Side-chain choices in a nanobody against a NUDIX domain-containing protein

The surface in question on this NUDIX domain-containing protein brings together helix, strand and loop, and mixes charged groups with nonpolar ones. A binder has to cover greasy patches there while leaving polar atoms either a partner or access to water.

Target sequence, possibly one domain of the full protein: MYKNYRKGIFCVVYYRKEFLLLHRKLHWKGWEFPKGGIKRGESKEKAALREVKEETGLDVLKLRKFPVKGRFTYDKRTQASRKARGATYVLFSALVEKNKVRLCRKEHDGFRWCSAEEALGLLTWPNQRHCLEIVAKSLGIRK

Starting binder, a 113-residue nanobody: QVQLVESGGGLVQPGRSLRLSCAASGYLLRGYLVAWYRQAPGKQRELVASIFTDGGTYYADSVKGRFTISRDNGKNTVYLQMNSLKPEDTAVYYCNVPALNYWGQGTQVTVSS

Backbone model:
Amino acid sequence: MYKNYRKGIFCVVYYRKEFLLLHRKLHWKGWEFPKGGIKRGESKEKAALREVKEETGLDVLKLRKFPVKGRFTYDKRTQASRKARGATYVLFSALVEKNKVRLCRKEHDGFRWCSAEEALGLLTWPNQRHCLEIVAKSLGIRK
Amino acid sequence: QVQLVESGGGLVQPGRSLRLSCAASGYLLRGYLVAWYRQAPGKQRELVASIFTDGGTYYADSVKGRFTISRDNGKNTVYLQMNSLKPEDTAVYYCNVPALNYWGQGTQVTVSS
């Protein structure tokens, strides 16, 4: 069994009061916001910018780091594929323009611009719902 | 090919209950998130409730505690039990499979004296 955790970021991408959700097809099916691992020698901020660009094709206008970190354990299939027990994360928000989204089709097959309420009703994982609540609250969209 | 059919709407008095059904044909709902949305006249369509593949649920704040979403995989159907209905619940209710962007035709719920 794997014992290591991959270091990563979560990034809540938004425009005005709408949040960008991606539909995942690789390893599991469901809705998520952009996330990814931090490369050797790469800052958390650089990783967040890179992941948003790679996953969505969008340019970040404003990046904000939140004092929120966590970790989660992968299921057995994902552990084997990633060669890791799970991942840690640091939370960011990323303001973008609502331009044409260009998905990385290897991992995702759809996207949706959602209100905060809709995003909370679609996000697969509880930790991502929690992270979205934090960002939406900071933006004055939710209490 | 794939159809989602909502039923169970109607005209009811405030405080009463309705149970909406979303039946699918040509496609199995198990393994997909299914959501109920509603749209009141002059308003944008809004999410009401979701049921996830693992059985977890989400409810909009306006309906939490009054509405219950459930699924019966044997009948390939998702339900929305709506208790303590209020006039502000008046809307057309839609069943949706967001991953596939499949929508039903909608069922009207009117809560009025």
């Amino acid at each position: 069994m794997y014992k290591n955790y991959r270091k990563g970021i979560f990034c809540v991408v938004y425009y005005r009061k709408e949040f960008l959700l991606l539909h995942r097809k690789l390893h599991w099916k469901g809705w998520e916001f952009p996330k990814g691992g931090i490369k050797r020698g790469e800052s958390k901020e650089k990783a967040a910018l890179r992941e948003v660009k790679e996953e969505t094709g969008l340019d970040v206008l404003k990046l904000r780091k939140f004092p929120v970190k966590g970790r989660f354990t992968y299921d057995k299939r994902t552990q084997a594929s990633r060669k890791a027990r799970g991942a840690t994360y640091v939370l960011f928000s990323a303001l973008v323009e609502k331009n044409k989204v260009r998905l990385c089709r290897k991992e995702h097959d759809g996207f949706r611009w959602c209100s905060a309420e809709e995003a909370l009703g679609l996000l697969t994982w509880p930790n991502q719902r929690h992270c979205l609540e934090i960002v939406a609250k900071s933006l004055g969209i939710r209490k | 090919q794939v159809q989602l059919v909502e039923s169970g709407g109607g005209l009811v008095q405030p405080g009463r209950s309705l149970r909406l059904s979303c039946a699918a044909s040509g496609y199995l709902l198990r393994g997909y998130l299914v959501a109920w949305y509603r749209q009141a006249p002059g308003k944008q369509r809004e999410l009401v409730a979701s049921i996830f593949t693992d059985g977890g649920t989400y409810y909009a704040d306006s309906v939490k505690g009054r509405f219950t979403i459930s699924r019966d995989n044997g009948k390939n159907t998702v339900y929305l039990q709506m208790n303590s209905l209020k006039p502000e619940d008046t809307a057309v209710y839609y069943c949706n499979v967001p991953a596939l962007n499949y929508w039903g035709q909608g069922t009207q719920v009117t809560v009025s004296s």

Numbering is sequential along each chain, without an antibody scheme. All structures and outcomes here are computed, and none has been checked by experiment. Each trial is compared with the parent sequence, the best design up to that point. The first parent is the starting binder, which cannot be placed reliably on the target.

In the first trial, the binder carrying isoleucine in place of Leu33 (CDR1) and lysine in place of Tyr58 (CDR2) is predicted to underperform the parent sequence. Neither design settles into a dependable position, so there are no contacts to explain the difference. The pair is dropped.

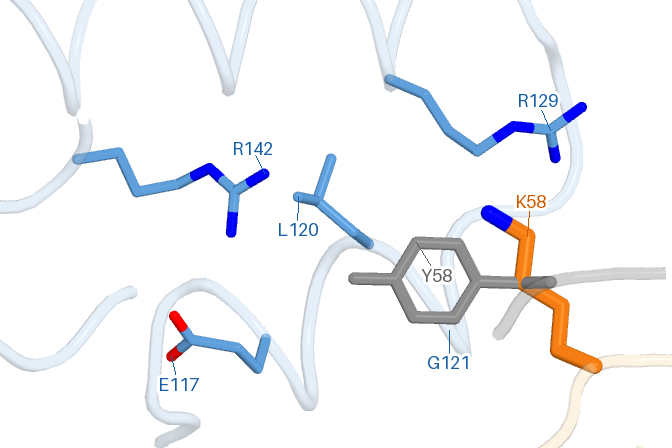
Lysine in place of binder Tyr58 near target Glu117, Leu120 and Gly121, with the old side chain gray, the new one orange and target residues blue. Each close-up shows one of several predicted models, with close polar atoms joined by dashes; a bond that most other predictions lack is treated as absent in the text.

Serine in place of Gly56 in CDR2 is a predicted gain for binding. The nanobody now takes up a defined position, yet Ser56 makes no lasting contact with the target. Serine allows fewer backbone conformations than glycine and may steady the loop, though the contacts cannot confirm this. The variant becomes the parent sequence.

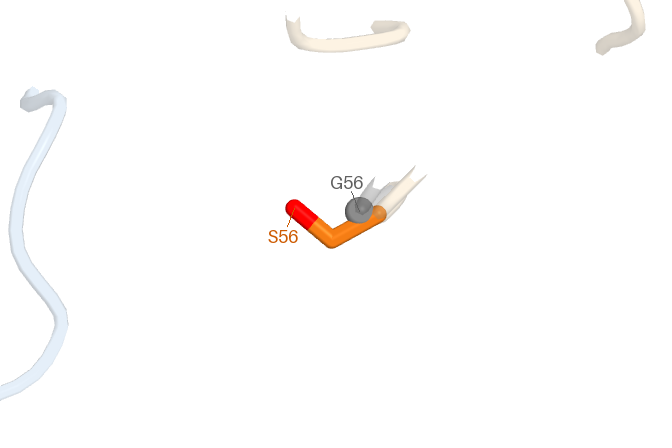
Serine in place of binder Gly56, with no target residue near enough to draw.

With leucine in place of Phe52 (CDR2) and serine in place of Asn101 (CDR3), predicted engagement with the target fades sharply. In the parent, Phe52 lies against target Leu122, Leu123 and Thr124, while Asn101 only grazes target Arg112. The variant has no reliable placement. Loss of the broad ring is a plausible cause, though the two effects cannot be separated, and neither substitution is kept.

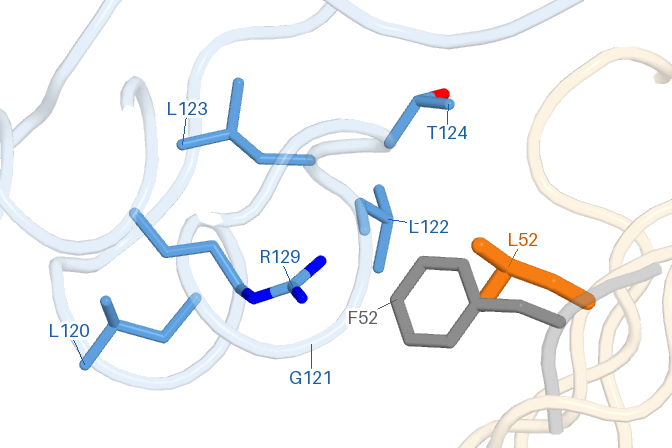
Leucine in place of binder Phe52, beside target Leu122, Leu123 and Thr124.

Next, leucine in place of Ser50 and asparagine in place of Tyr58, both in CDR2, greatly lower predicted binding. Ser50 sits against target Gly121 and hydrogen-bonds to its backbone. Tyr58 covers target Glu117, Leu120 and Gly121 and hydrogen-bonds to the glutamate. Leucine has no hydroxyl and asparagine covers less surface than a ring, so either could explain why the binding mode becomes uncertain. The parent stands.

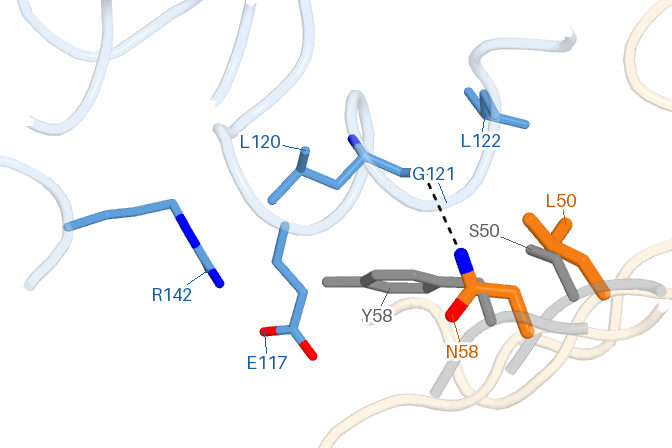
Asparagine in place of binder Tyr58 and leucine in place of Ser50, near target Glu117, Leu120 and Gly121.

The binder carrying phenylalanine in place of Tyr59 (CDR2) and threonine in place of Pro98 (CDR3) falls far short of the parent in predicted binding. Tyr59 only brushes target Glu117, whereas Pro98 rests on target Trp31 and Leu122, a nonpolar setting suited to its ring. That makes the proline the likelier loss, but the variant cannot be positioned well enough to tell. It is discarded.

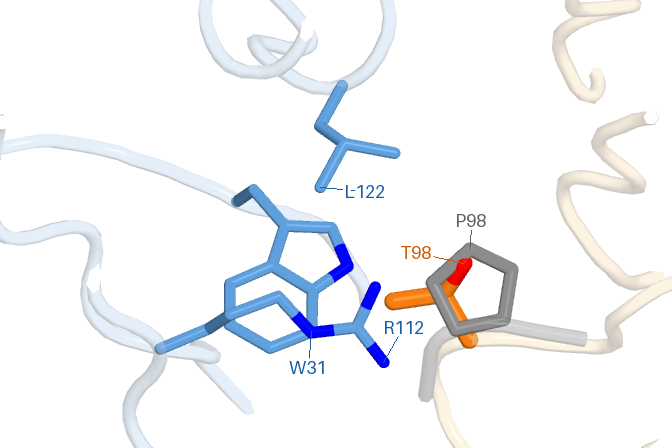
Threonine in place of binder Pro98, laid onto the earlier design's pose near target Trp31 and Leu122.

Histidine in place of Leu33 with phenylalanine in place of Tyr58 is a large predicted gain for binding. His33 keeps the leucine's contact with target Leu122 and adds a hydrogen bond to the Gly121 backbone. Phe58 gives up the tyrosine's bond to target Glu117 but still covers Glu117, Leu120 and Gly121.

The rest of the interface shifts too. Binder Phe52 leaves target Leu122 and Leu123 and gains contact with Gly121, and binder Ala60 loses touch with Glu117. In CDR3, Pro98 and Ala99 gain backbone hydrogen bonds to target Trp31 and His23, respectively. The improvement belongs to the pair, and both substitutions enter the parent sequence.

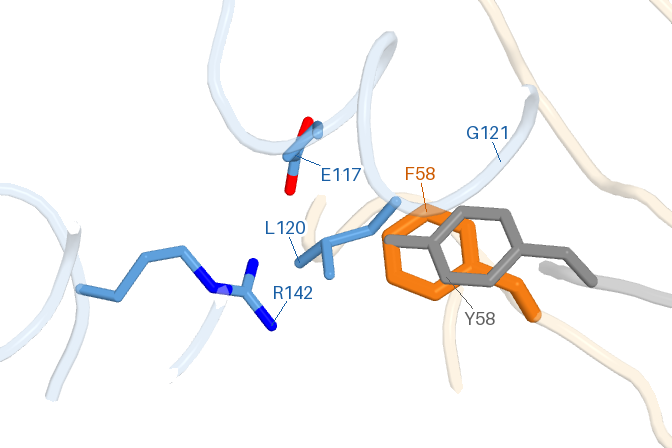
Phenylalanine in place of binder Tyr58, beside target Glu117, Leu120 and Gly121.

With serine in place of Leu29 (CDR1) and threonine in place of Asn101, predicted engagement intensifies. Neither residue at position 29 holds a steady target contact. Thr101 leans on target His23, where asparagine merely skimmed Arg112. This added packing may contribute, although the trial does not isolate it. Binder Lys64 also comes near target Arg142, a meeting of like charges that is unlikely to help. Both substitutions are carried forward.

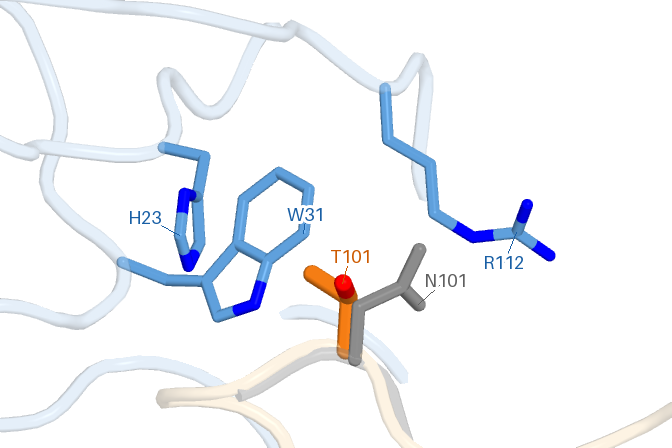
Threonine in place of binder Asn101, near target His23, Trp31 and Arg112.

Methionine in place of Phe52 and tyrosine in place of Pro98 lower predicted binding steeply. In this parent, Phe52 rests against target Gly121 and Arg129, while Pro98 touches target Leu122 and makes backbone hydrogen bonds with His23 and Trp31. Replacing both rigid rings, one with a flexible chain and one with a much bulkier group, may disturb both patches. No clear arrangement emerges, and the parent is retained.

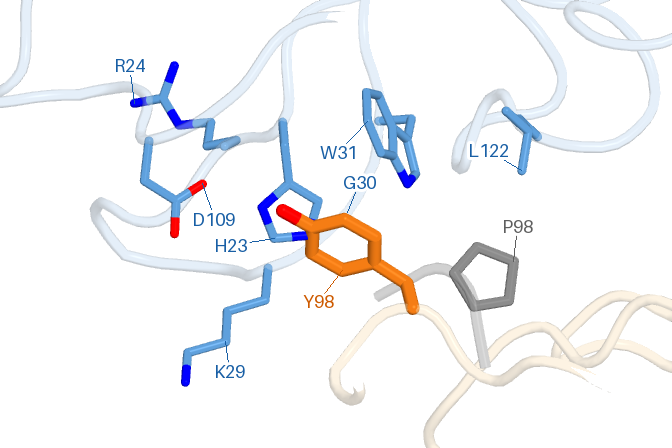
Tyrosine in place of binder Pro98, laid onto the earlier design's pose near target His23, Trp31 and Leu122.

The binder carrying valine in place of Phe52 and glycine in place of Asp54 (CDR2) is predicted to underperform the parent badly. Asp54 has only a glancing contact with target Pro126. Valine is probably too short to span Gly121 and Arg129 as the ring does, and glycine may loosen the loop. The variant's placement is uncertain, and it is set aside.

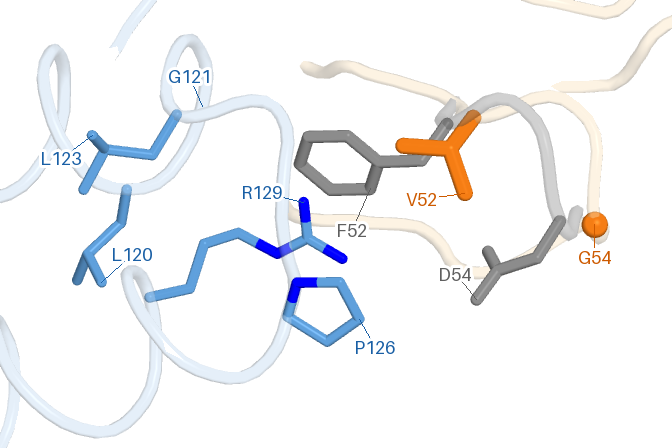
Valine in place of binder Phe52 and glycine in place of Asp54, laid onto the earlier design's pose near target Gly121, Pro126 and Arg129.

Leucine in place of Phe58 with valine in place of Ala99 is a large predicted loss for binding. Leucine lacks the flat face that Phe58 presents to the target helix around Gly121. Ala99 fits against target Lys29 while its backbone bonds to His23, and a branched side chain may crowd that spot. The complex is no longer well defined, and neither change is adopted.

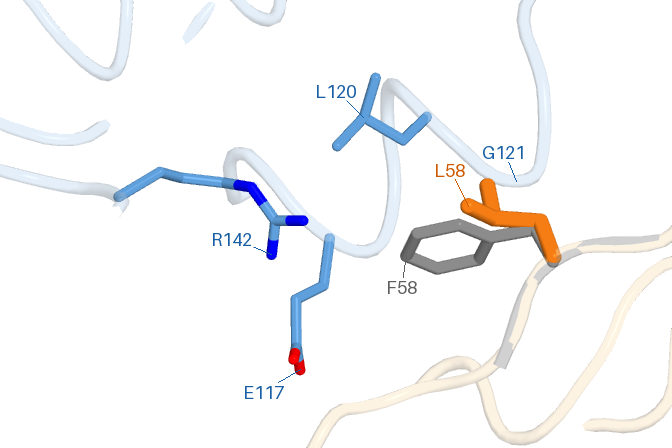
Leucine in place of binder Phe58, laid onto the earlier design's pose near target Glu117, Leu120 and Gly121.

With leucine in place of Phe52 and isoleucine in place of Phe58, predicted engagement falls away sharply. Both parent rings touch target Gly121, whose lack of a side chain lets a flat group approach the helix closely. The replacements are still hydrophobic, yet the variant finds no dependable position, which suggests that shape matters at one or both sites. The parent keeps both rings.

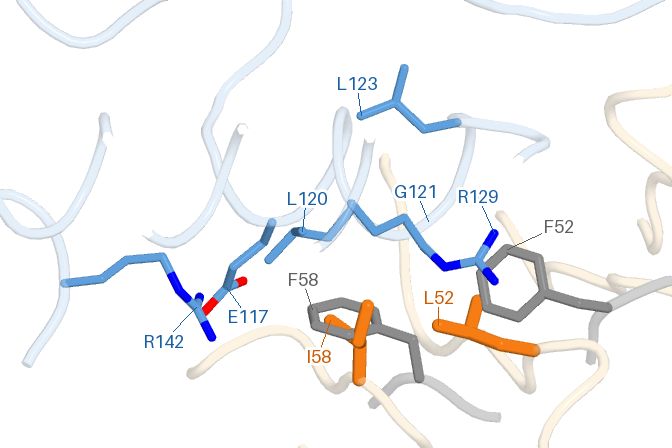
Isoleucine in place of binder Phe58 and leucine in place of Phe52, near target Glu117, Leu120, Gly121 and Arg129.

Here tyrosine in place of Phe52 and leucine in place of Ala99 greatly reduce predicted binding. Tyrosine preserves the ring that meets target Gly121 and Arg129 but adds a hydroxyl, and leucine adds bulk beside target Lys29. Either might fit poorly, and without a trustworthy model of the complex the cause stays open. Both are dropped.

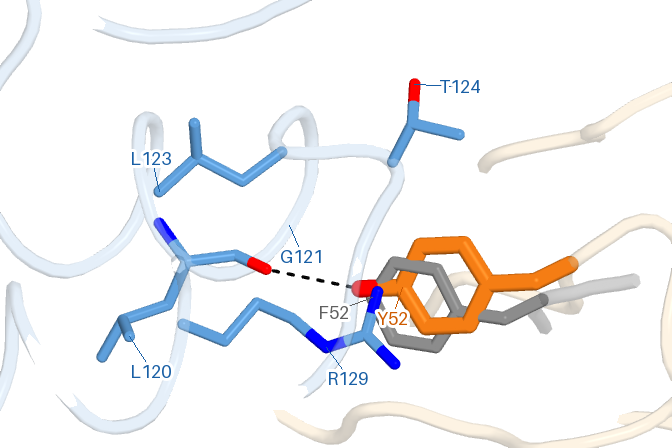
Tyrosine in place of binder Phe52, near target Gly121, Leu123 and Arg129.

The binder carrying methionine in place of Phe58 and aspartate in place of Thr101 trails the parent by a wide margin in predicted binding. Met58 still lies on target Glu117, Leu120 and Gly121. Asp101 trades packing on target His23 for a salt bridge to Arg112, which also gains a hydrogen bond from binder Tyr37. These contacts do not explain the decline, and they show that an added salt bridge is no guarantee of a better design. The parent is unchanged.

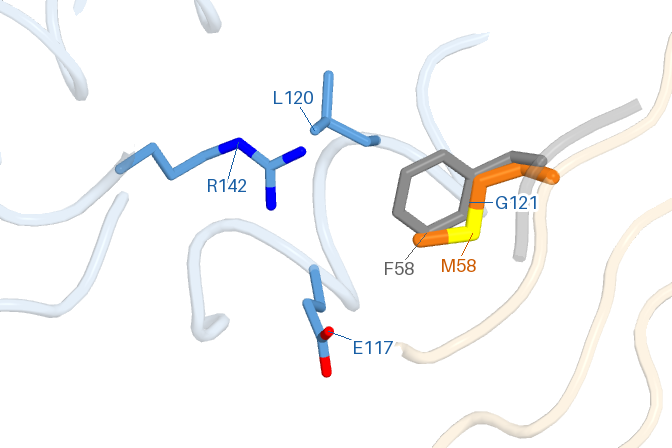
Methionine in place of binder Phe58, beside target Glu117, Leu120 and Gly121.

Threonine in place of His33 is a large predicted loss for binding. The histidine's hydrogen bond to target Gly121 and its packing on Leu122 give way to a faint touch on Gly121. Binder Pro98 also loses its backbone bond to target His23. As a lone substitution, this ties the loss to position 33, where threonine seems too short to do the histidine's work. His33 stays.

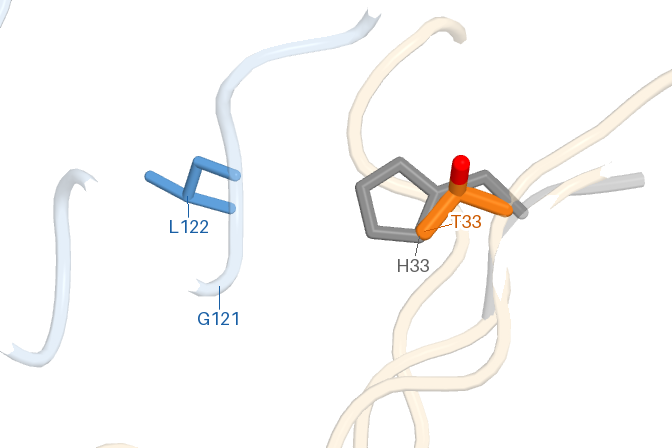
Threonine in place of binder His33, near target Gly121 and Leu122.

With glycine in place of Pro98, predicted engagement weakens greatly. Glycine removes both the ring that meets target Leu122 and the backbone restraint that probably lines CDR3 up with target His23 and Trp31. This change alone leaves the binder without a settled position, and it is rejected.

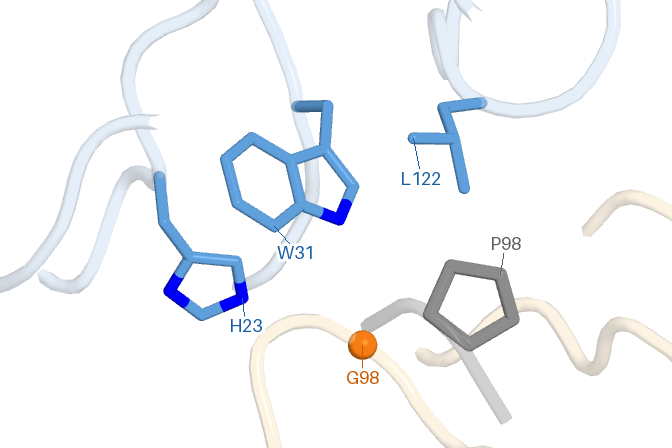
Glycine in place of binder Pro98, near target His23, Trp31 and Leu122.

Tyrosine in place of His33 and valine in place of Leu100 (CDR3) lower predicted binding substantially. Leu100 is only at the fringe of target His23 and Lys29. Tyrosine is longer than histidine, so it may be unable to bond to the Gly121 backbone without crowding Leu122. That remains conjecture, since the paired variant cannot be placed reliably. The parent remains.

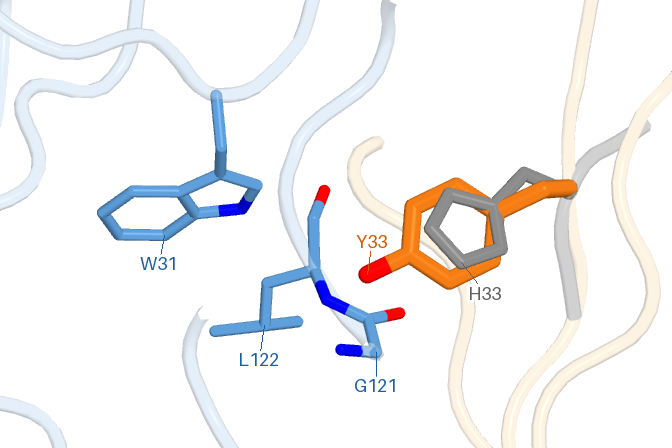
Tyrosine in place of binder His33, laid onto the earlier design's pose near target Trp31, Gly121 and Leu122.

The binder carrying alanine in place of Phe52 and asparagine in place of Thr101 is predicted to bind far less well than the parent. Alanine removes the ring that meets target Gly121 and Arg129, and asparagine replaces the threonine resting on target His23. No clear binding mode survives. Earlier designs held a position with Asn101, so suspicion falls mainly on the alanine. Neither is kept.

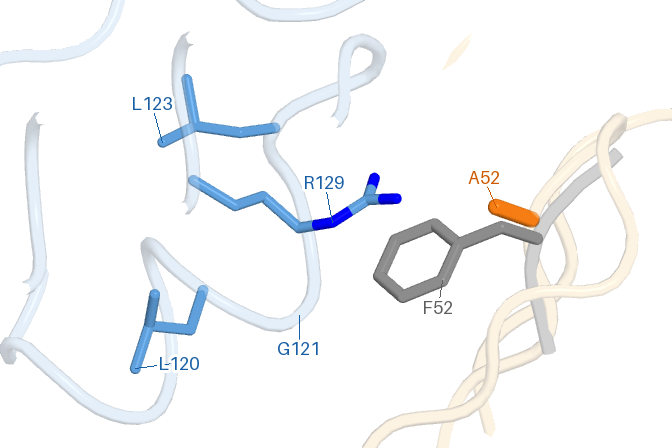
Alanine in place of binder Phe52, near target Gly121, Leu123 and Arg129.

Methionine in place of Pro98 is a large predicted loss for binding. Met98 keeps the backbone bond to target Trp31 but loses the one to His23, along with the contact on Leu122. Binder Ala99 also lets go of target His23 and Lys29, and Thr101 leaves His23. These wider losses suggest that proline shapes the whole loop, a role that a nonpolar side chain alone does not fill. The parent is retained.

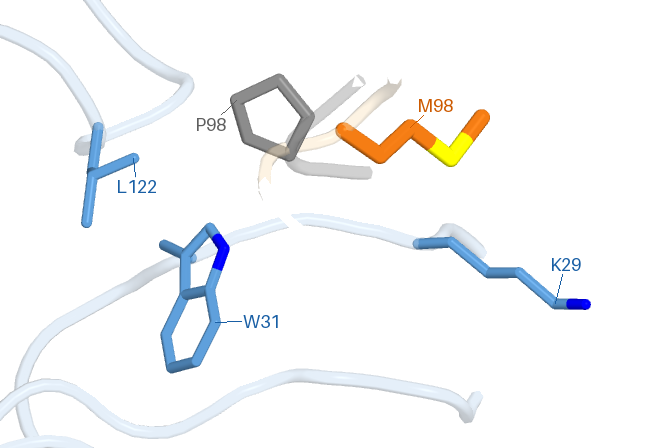
Methionine in place of binder Pro98, near target Lys29, Trp31 and Leu122.

The best design overall comes from the seventh trial and carries Ser29, His33, Ser56, Phe58 and Thr101. Its modelled interface is well defined, and its predicted binding is far better than that of the starting nanobody.

Final sequence: QVQLVESGGGLVQPGRSLRLSCAASGYLSRGYHVAWYRQAPGKQRELVASIFTDGSTFYADSVKGRFTISRDNGKNTVYLQMNSLKPEDTAVYYCNVPALTYWGQGTQVTVSS

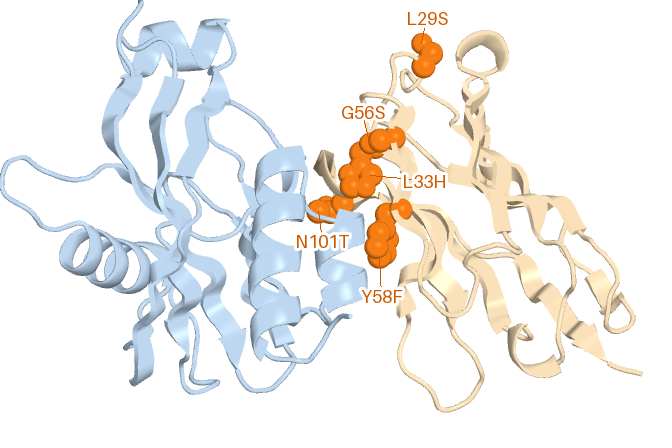
The final complex, with the target pale blue, the binder pale orange and the side chains that differ from the start as orange spheres.

The predictions favor a binder that closely surrounds target Gly121 and its helix. Binder His33 and Ser50 hydrogen-bond to the glycine's backbone, with His33 also reaching Leu122, while phenylalanines at binder positions 52 and 58 cover the surface on either side. The framework adds support through Tyr37 and Leu47 at target Glu118 and through the Asp61 backbone at Glu117. Against target His23, Lys29 and Trp31, the preferred CDR3 has a rigid proline at 98, a small alanine at 99 and threonine at 101, with the first two supplying backbone hydrogen bonds. Serines at 29 and 56 are retained without steady target contacts.

The clearest changes to avoid are shortening His33 to threonine and replacing Pro98, since both do poorly on their own. The predictions also disfavor replacing Phe52, putting nonaromatic residues at 58 and enlarging Ala99, though that evidence comes entirely from paired substitutions. Like charges remain close between binder Asp61 and target Glu117, and between binder Lys64 and target Arg142, and whether relieving them would help is untested.